# A nanobody against a bacterial NAD(P)H-dependent oxidoreductase

Target, a bacterial NAD(P)H-dependent oxidoreductase: MEEKVLVISGHPDLSQSFANKIILEELQTRLPNAILVYLDKLYRNYQINVEMEQQRLEEADIIVLQFPFFWYGIPALMKKWMEDVFIHGFSHGSTGNKLSGKKLIISFTSGAPEHLYQHGESQNYTIDEFLYPLKQFSNLCGMKWQGYVYSGGLSYQSRHDNEKLKLMQEKAISHAEKLADQILISLK

Starting nanobody, numbered consecutively from its first residue: EVQLVESGGGLVQPGGSLRLSCAASGRIDSSGPAGWYRQAPGKGRELVAGIRGSGRPFGYADSVKGRFTISRDNAKNTLYLQMNSLRPEDTAVYYCAFPGSSDVVVVGPSYFYWGQGTLVTVSS

Computed backbone of the complex, before any changes:
């Protein structure tokens, strides 16, 4: 009846997160039927339960990857999850079509402000360009890329300034609203 | 075991007001977000308003902004929804939800505790 939403949190330690923690908490309240998997709590030792994660993926209709932008990509823990779980015979290969047709949404944050992700600015490349590897990952697995939700300027150093903290909270809450809206659009 | 007791629903004329209450007993995560939801006949359940453990509201549905106010009393584990300027389209069963323990590593539908619902009918 209702399409199933799976959200994978890739932050390596949410107790040390400001934005990702708020985004996930807000999203959970907005979409109380979504399944949220906290990789940092499950797999602190980086040893992934492949069968369990594959089962969650098979049951999902929409997969959301929520993470901080670490070194222009997904954090190491989420990368480990991806490499261990998305194997030949499951996600790709002649017998690996278990994810075909499932929808993929990318949701992420950066410390650097959005405007720096341009040619000629300090980050040199656009967010769209940095996402090409994830888009190709989606294509190889036969998933339907639904786009992304992105917020920049969410610096941990700003947590000690009350004005900046309020702005960061508002930005993270707005991010969660946009993410929930994009999920609801994709459920159609 | 957590039990939620909702009250304050009923029949009211357009333009009227109601105050919903939801008292939680048992172990809830008072630091986690809670919310009021509603389900009109033939429609899915929607978030009306959420509120963080700090008491900061969020996620007011566009249709209720400026008319509804969510609040909470953490000492009493009670969630409130003040509904003013009620309209016929606000007619629905209203549900409160509180999160369980925040220590779970996978959360889903069973993570929230739900009330049984209280009917609000707005008609002349």
């Amino acid at each position: 009846m209702e399409e199933k939403v799976l959200v994978i949190s890739g932050h390596p330690d949410l107790s040390q997160s400001f934005a990702n923690k708020i985004i996930l908490e807000e999203l959970q309240t907005r979409l109380p039927n979504a399944i949220l998997v906290y990789l940092d709590k499950l797999y602190r030792n980086y040893q992934i339960n492949v069968e369990m994660e594959q089962q969650r993926l098979e049951e999902a209709d929409i997969i959301v990857l929520q993470f901080p932008f670490f070194w222009y990509g997904i954090p190491a823990l989420m990368k480990k999850w991806m490499e261990d779980v998305f194997i030949h015979g499951f996600s790709h290969g002649s017998t690996g079509n278990k994810l075909s047709g499932k929808k993929l949404i990318i949701s992420f944050t950066s410390g650097a402000p959005e405007h720096l992700y341009q040619h000629g600015e300090s980050q040199n490349y656009t967010i769209d360009e940095f996402l090409y590897p994830l888009k190709q990952f989606s294509n190889l697995c036969g998933m339907k890329w639904q786009g992304y939700v992105y917020s920049g300027g969410l610096s941990y150093q700003s947590r000690h300034d009350n004005e900046k903290l309020k702005l960061m909270q508002e930005k993270a809450i707005s991010h969660a609203e946009k993410l929930a809206d994009q999920i609801l659009i994709s459920l159609k | 075991e957590v039990q939620l007791v909702e009250s304050g629903g009923g029949l009211v004329q357009p333009g009227g007001s109601l105050r919903l209450s939801c008292a939680a007993s048992g172990r809830i995560d008072s630091s986690g977000p809670a919310g009021w939801y509603r389900q009109a006949p033939g429609k899915g359940r929607e978030l009306v308003a959420g509120i963080r453990g700090s008491g900061r509201p969020f996620g007011y549905a566009d249709s209720v902004k400026g008319r509804f106010t969510i609040s909470r009393d953490n000492a009493k584990n009670t969630l409130y929804l003040q509904m003013n300027s009620l309209r016929p389209e606000d007619t629905a069963v209203y549900y409160c939800a509180f999160p369980g323990s925040s220590d779970v590593v996978v959360v889903g539908p069973s993570y929230f505790y739900w009330g049984q619902g209280t009917l609000v009918t707005v008609s002349s």

Every structure here is a computed model, and every change in binding reflects how a structure prediction model rated the variant's interface; nothing was measured.

1. Introduced together into this binder, G32R in CDR1 and S102I and D103E in CDR3 were predicted to be an improvement for binding. In the parent sequence, G32 and D103 had no steady contact with the target, while the backbone of S102 hydrogen-bonded to the target's K41. That bond was lost, and neither I102 nor E103 gained a steady contact. R32 came lightly against the target's E25, where its positive charge plausibly suited the acidic side chain. The contacts explain little else, and the gain belongs to the set. All three mutations were carried forward.

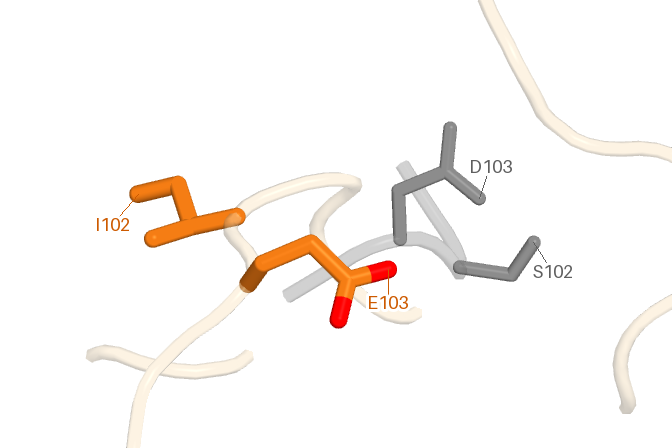
Close-up of S102I and D103E, with old side chains in gray, new ones in orange and target residues in blue, though no target residue is close enough to be drawn. Dashes in these pictures mark polar contacts in a single prediction; the description keeps to bonds found in a majority of the models.

2. The predicted annotation for F58W, in CDR2, was strongly affinity-reducing. F58 had rested against the target's T29, on the helix that also carries E25, E26 and R30. With tryptophan there, the model could not settle on a reliable placement for the binder. As this was the only mutation, the loss can be assigned to it. Tryptophan is larger than phenylalanine, so a likely reason is that the space beside the helix was too small for it. F58 was kept.

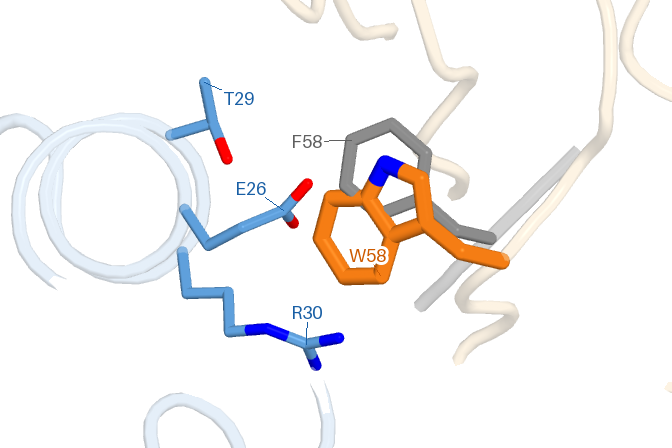
Close-up of F58W near the target's E26, T29 and R30.

3. One would expect the variant with R32S in CDR1 and G108K and Y111F in CDR3 to bind the target far more weakly than the parent sequence. R32 had lightly touched the target's E25, G108 had brushed P32, A34 and I35, and Y111 had lain against Q28. The new model gave no dependable arrangement of these contacts. Lysine put a long, charged side chain where glycine had none, beside largely nonpolar target residues, which may have contributed. The round does not separate the three mutations, and none was kept.

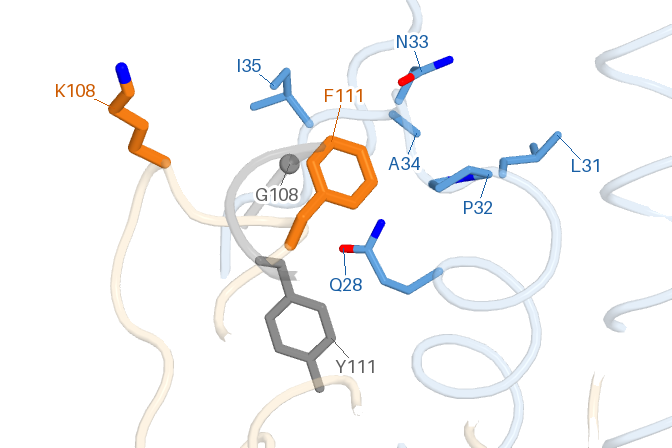
Close-up of Y111F and G108K near the target's Q28, L31, P32, N33, A34 and I35.

4. Introduced into CDR3, V106G, P109V and F112G were together predicted to be a severe setback for binding. V106 had packed against the target's V37, L42 and R56, P109 against N33, and F112 against Q28 and P32. The variant had no trustworthy pose. Two of the mutations replaced hydrophobic side chains with glycine, so lost packing is a reasonable inference, though the share of each change is unknown. The parent sequence was unchanged.

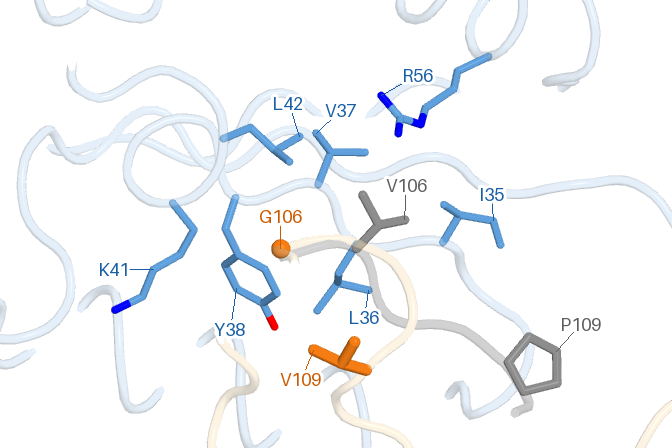
Close-up of V106G and P109V near the target's I35, L36, V37, Y38, K41, L42 and R56.

5. The predicted annotation for I28T in CDR1 with S101E, V107A and S110A in CDR3 was strongly affinity-enhancing. Positions 28, 101 and 110 had no steady target contact before or after. V107 had packed on the target's Q28, L36 and Y38; A107 gave up that packing but kept its backbone-to-backbone hydrogen bond with L36. Elsewhere, R52 now packed on I173, the backbone of G108 hydrogen-bonded to Q28, and Y111 formed a hydrogen bond to E25. The smaller alanine may have let the loop settle into these contacts, but the round did not isolate it. All four mutations joined the parent sequence.

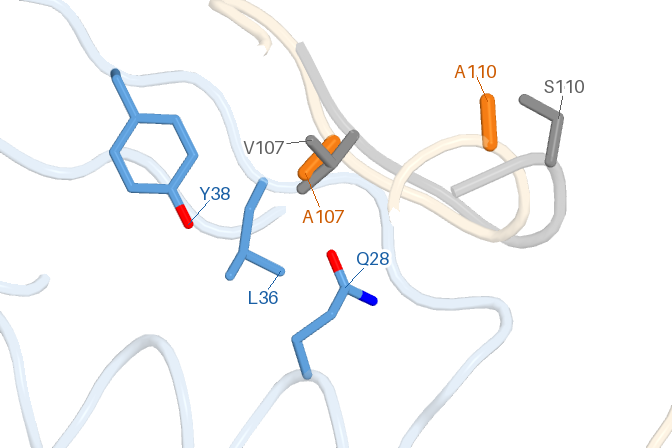
Close-up of V107A and S110A near the target's Q28, L36 and Y38.

6. One would expect the G53A variant to bind the target far more weakly than the parent sequence. G53 sits in CDR2 and had no steady contact with the target, yet adding a single methyl group left the model without a reliable pose. Contacts do not explain so large a loss. Glycine can adopt backbone shapes that alanine disfavors, so the loop's own shape may have mattered. G53 stayed.

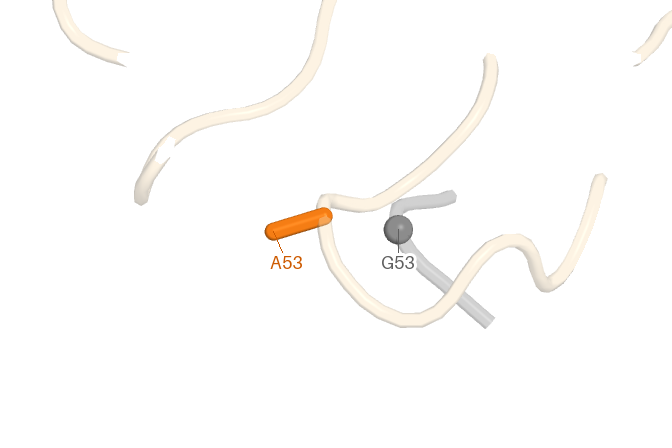
Close-up of G53A, with no target residue close enough to be drawn.

7. Introduced into this binder, G59T in CDR2 with V106A and G108T in CDR3 was predicted to be a severe setback for binding. G59 had only grazed the target's R30, V106 had packed on V37, and the backbone of G108 had hydrogen-bonded to Q28. None of these could be placed with confidence in the variant. Alanine offers less hydrophobic surface than valine, which may have weakened the contact with V37, but the three effects cannot be separated. The parent sequence was retained.

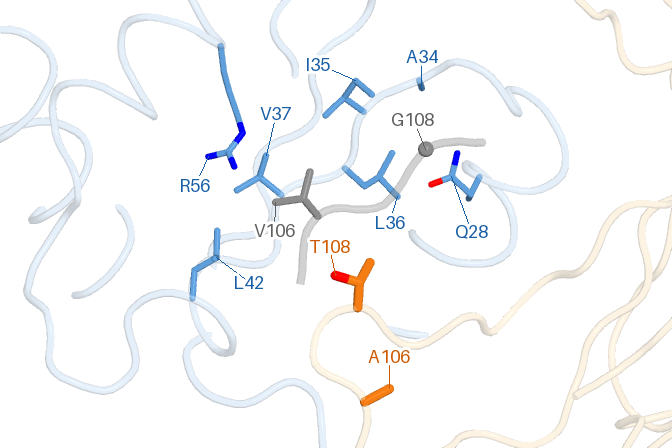
Close-up of V106A and G108T, laid onto the earlier design's pose, near the target's Q28, A34, I35, L36, V37, L42 and R56.

8. The predicted annotation for E101P, V105E and A107V, all in CDR3, was strongly affinity-reducing. Position 101 still had no steady contact, and E105 kept the contacts of V105: a backbone-to-backbone hydrogen bond with the target's Y38 and packing on K41 and L42. V107 regained packing on Q28 and Y38, but the hydrogen bonds from G108 to Q28 and from Y111 to E25 disappeared. The bulk of valine may have disturbed the loop's placement, although the other two mutations could have contributed. None was carried forward.

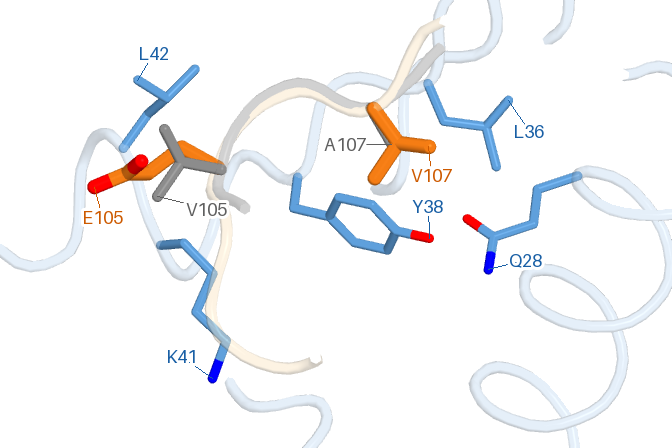
Close-up of V105E and A107V near the target's Q28, L36, Y38, K41 and L42.

9. One would expect the variant with G59L in CDR2 and V104I, Y111R and F112V in CDR3 to bind the target far more weakly than the parent sequence. Y111 had hydrogen-bonded to the target's E25 and packed on Q28, while F112 had packed on Q28, T29 and P32. G59 and V104 had made only slight contacts. The variant's pose was not reliable. Valine lacks the broad aromatic face of phenylalanine, a plausible source of lost packing, but the round leaves the blame shared. All four positions reverted.

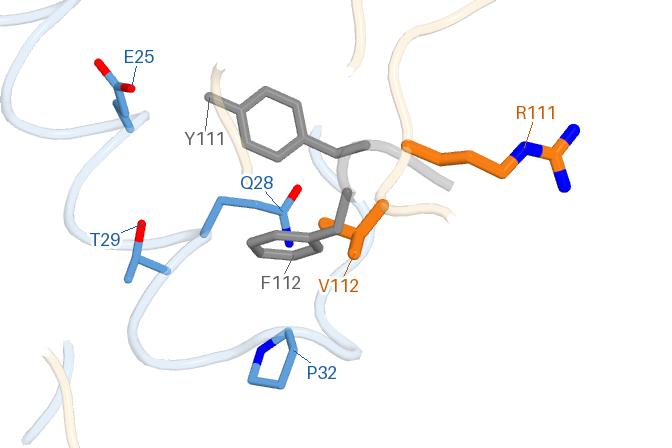
Close-up of F112V and Y111R, laid onto the earlier design's pose, near the target's E25, Q28, T29 and P32.

10. Introduced into this binder, A107K was predicted to be a severe setback for binding. A107, in CDR3, had paired through its backbone with the target's L36. K107 lost that bond and only lightly touched I35. Nearby, V105 lost its backbone pairing with Y38, G108 its hydrogen bond to Q28, and P109 its packing on N33. The long, charged lysine probably fitted poorly where a small alanine had sat. This was a single mutation, so the loss is its own. A107 was kept.

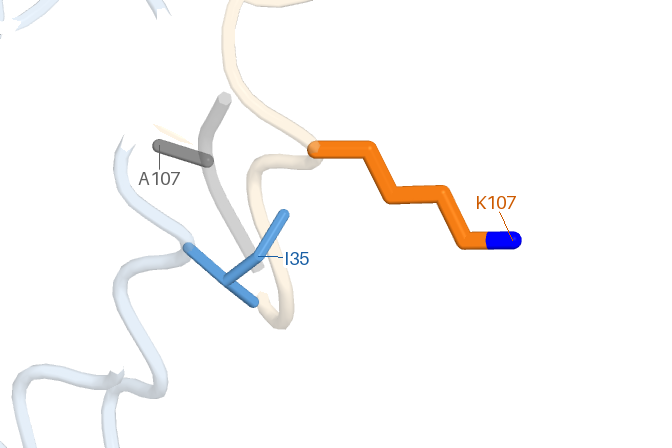
Close-up of A107K, with the old binder laid onto the new pose, near the target's I35.

11. The predicted annotation for V104L, G108D, P109L and F112H, all in CDR3, was strongly affinity-reducing. V104 had lightly touched the target's Y38 and K41, the backbone of G108 had hydrogen-bonded to Q28, P109 had packed on N33, and F112 had packed on Q28, T29 and P32. No dependable pose replaced them. Histidine is aromatic but more polar than phenylalanine, which may have suited the contact with P32 less well. The individual contributions remain unresolved, and the parent sequence stood.

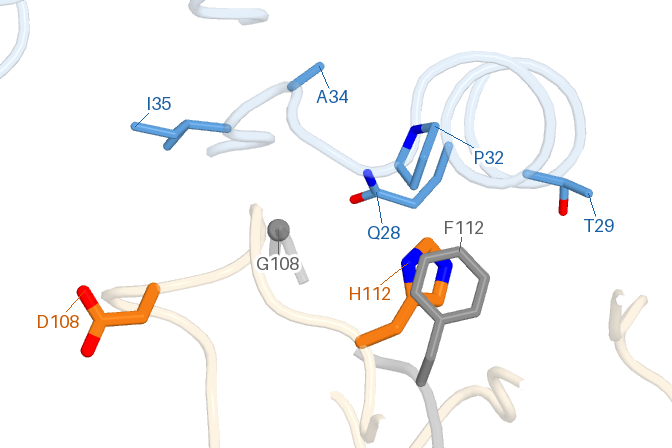
Close-up of F112H and G108D near the target's Q28, T29, P32, A34 and I35.

12. One would expect the variant with S31D in CDR1, S54D in CDR2 and V104I and A107V in CDR3 to bind the target far more weakly than the parent sequence. Neither aspartate reached the target, and I104 still touched Y38 lightly. V107 kept the backbone pairing with L36 and added packing on Q28, L36 and Y38. Against that, R32 lost its salt bridge with E25, G108 its hydrogen bond to Q28, and Y111 its hydrogen bond to E25. Valine's extra bulk may again have disturbed the loop, but the cause was not isolated. No mutation was retained.

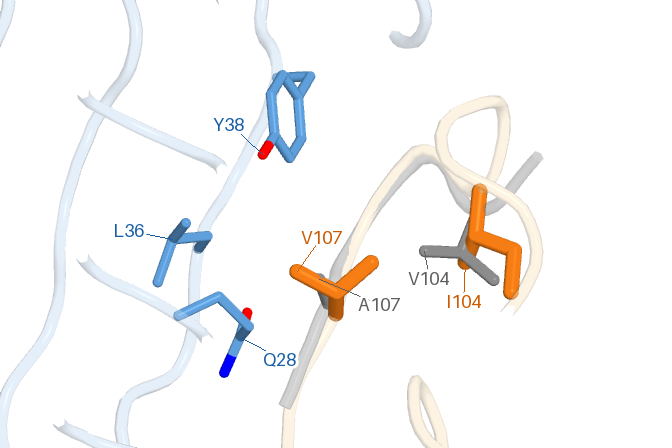
Close-up of A107V and V104I near the target's Q28, L36 and Y38.

13. Introduced into this binder, Y111K was predicted to be an improvement for binding. Y111, in CDR3, had hydrogen-bonded to the target's E25 and packed on Q28; K111 had no steady contact. The salt bridge from R32 to E25 and the backbone pairing of V105 with Y38 were also lost. In exchange, the backbone of G100 hydrogen-bonded to Q28, I102 packed on Y38, and E103 packed on L14. The gain may come from this rearrangement, since lysine's own contacts do not explain it. K111 entered the parent sequence.

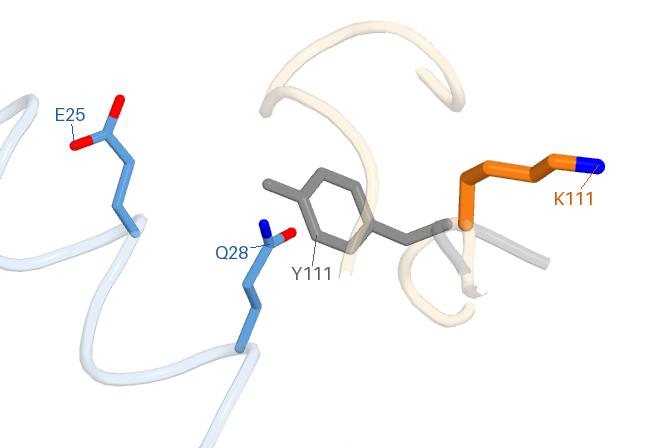
Close-up of Y111K near the target's E25 and Q28.

14. The predicted annotation for P33S in CDR1, R56Y in CDR2 and I102K in CDR3 was strongly affinity-reducing. I102 had packed among the target's L14, K21, E25, Q28 and Y38; K102 had no steady contact. S33 still touched the helix lightly, and position 56 remained without contact. The backbone hydrogen bonds from G44 to E2 and from R45 to N33 also vanished. A charged lysine probably suited the space near K21 less well than isoleucine, but the three mutations were not separated. None was kept.

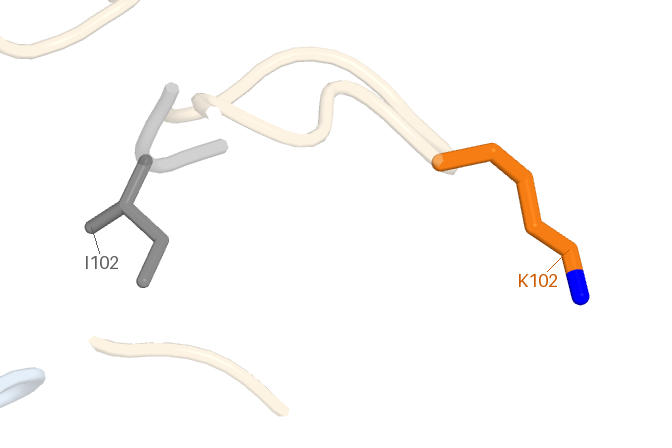
Close-up of I102K, with the old binder laid onto the new pose and no target residue close enough to be drawn.

15. One would expect the variant with I102F, G108S, A110F and F112M, all in CDR3, to bind the target far more weakly than the parent sequence. The whole binder shifted. F102 packed on the target's S15 and K21, while F110 took up contacts with L14, K21, L24, E25 and Y38. M112 lost the packing of F112 on Q28 and P32, and S108 lost the backbone pairing with L36. Two added phenylalanines may have been too bulky for the earlier arrangement. The blame cannot be divided, and the parent sequence remained.

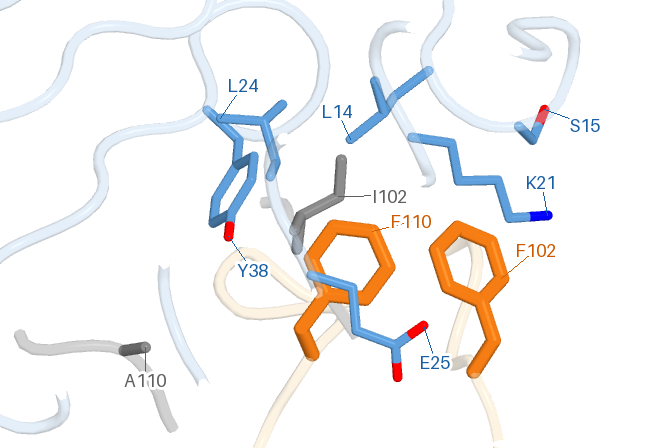
Close-up of I102F and A110F, with the old binder laid onto the new pose, near the target's L14, S15, K21, L24, E25 and Y38.

16. Introduced into this binder, F112L was predicted to be a severe setback for binding. F112, near the end of CDR3, had packed on the target's Q28 and P32; L112 only grazed P32. I102 also lost contact with K21, and E103 with L14 and Y38. Leucine is hydrophobic but not aromatic, so the flat ring of phenylalanine was probably important here. With no other mutation present, the loss belongs to this one. F112 stayed.

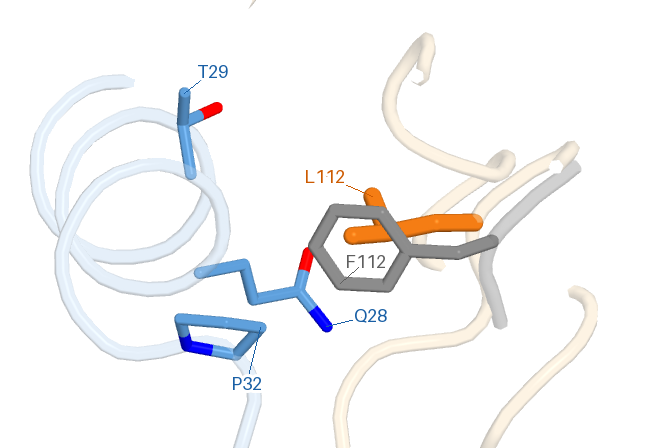
Close-up of F112L near the target's Q28, T29 and P32.

17. The predicted annotation for T28I in CDR1, R52F in CDR2 and I102S and E103D in CDR3 was affinity-neutral. R52 had formed a salt bridge with the target's E26, lain near the like-charged R30 and packed on I173. F52 instead packed on I22, E26 and I173. S102 and D103 lost the contacts of the residues they replaced, and position 28 had none to lose. New hydrophobic packing by F52 may have offset those losses, but only the combined result is known. The parent sequence was retained.

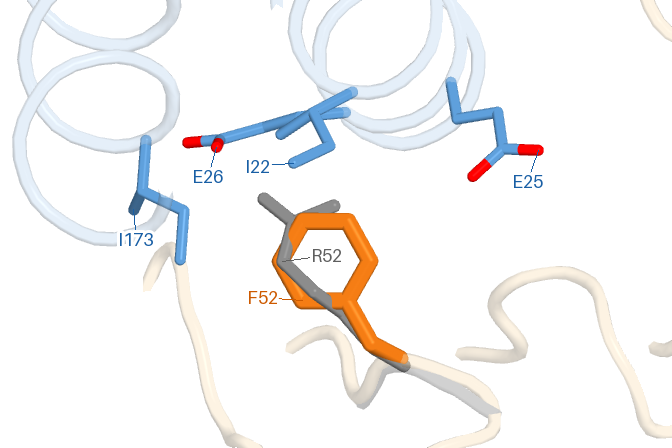
Close-up of R52F, with the old binder laid onto the new pose, near the target's I22, E25, E26 and I173.

18. One would expect the I102V variant to bind the target far more weakly than the parent sequence. I102 had packed on the target's L14, K21, E25, Q28 and Y38, whereas V102 had no steady contact. Valine's shorter side chain may have reached this surface less well. That cannot be the whole account, because S102 lost the same contacts in round 17 without a net predicted loss, though alongside other mutations. I102 was kept.

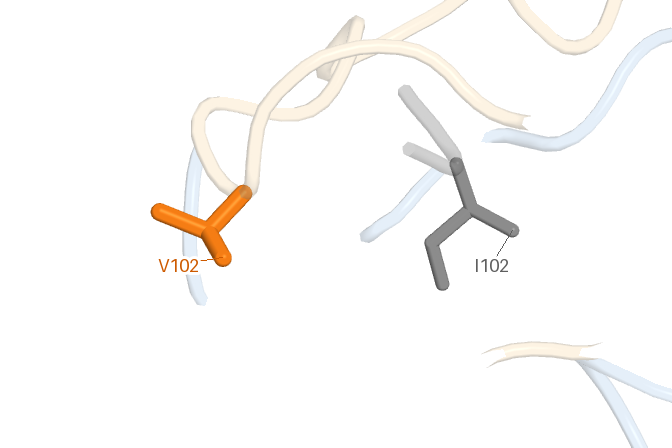
Close-up of I102V, with the old binder laid onto the new pose and no target residue close enough to be drawn.

The best design overall was the parent sequence left by round 13, predicted to bind far better than the starting nanobody. It carries G32R, S102I, D103E, I28T, S101E, V107A, S110A and Y111K: EVQLVESGGGLVQPGGSLRLSCAASGRTDSSRPAGWYRQAPGKGRELVAGIRGSGRPFGYADSVKGRFTISRDNAKNTLYLQMNSLRPEDTAVYYCAFPGEIEVVVAGPAKFYWGQGTLVTVSS

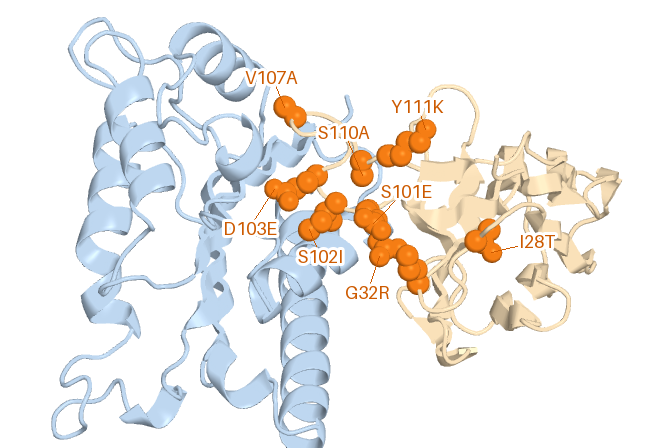
The whole final complex, with the target in pale blue, the binder in pale orange and the side chains that differ from the start as orange spheres.

What this target wants from a binder

The predictions favor a nanobody that packs against the target's helix around E25 to R30 and pairs its CDR3 backbone with the strand from I35 to Y38. F112 is the clearest anchor: it needs a hydrophobic aromatic ring against Q28 and P32, and even leucine alone was costly. F58 should stay phenylalanine, since tryptophan alone was costly too.

Position 107 favors a small residue. Lysine failed there alone, and valine returned only in losing combinations. G53 should be left alone, despite touching nothing. At 108, every replacement for glycine came in a losing group, so caution is sensible but the case is unproven. The same holds for trimming V106, which packs on the target.

At 102, isoleucine is the safer choice over valine, although serine was tolerated in one combination. At 111, lysine improved on tyrosine, but arginine failed within a group, so positive charge alone is not the lesson. Position 52 can use arginine's charge beside E26, or perhaps an aromatic ring near I173. Above all, avoid judging a mutation by its own contacts alone: several large predicted changes came with shifts elsewhere in the interface.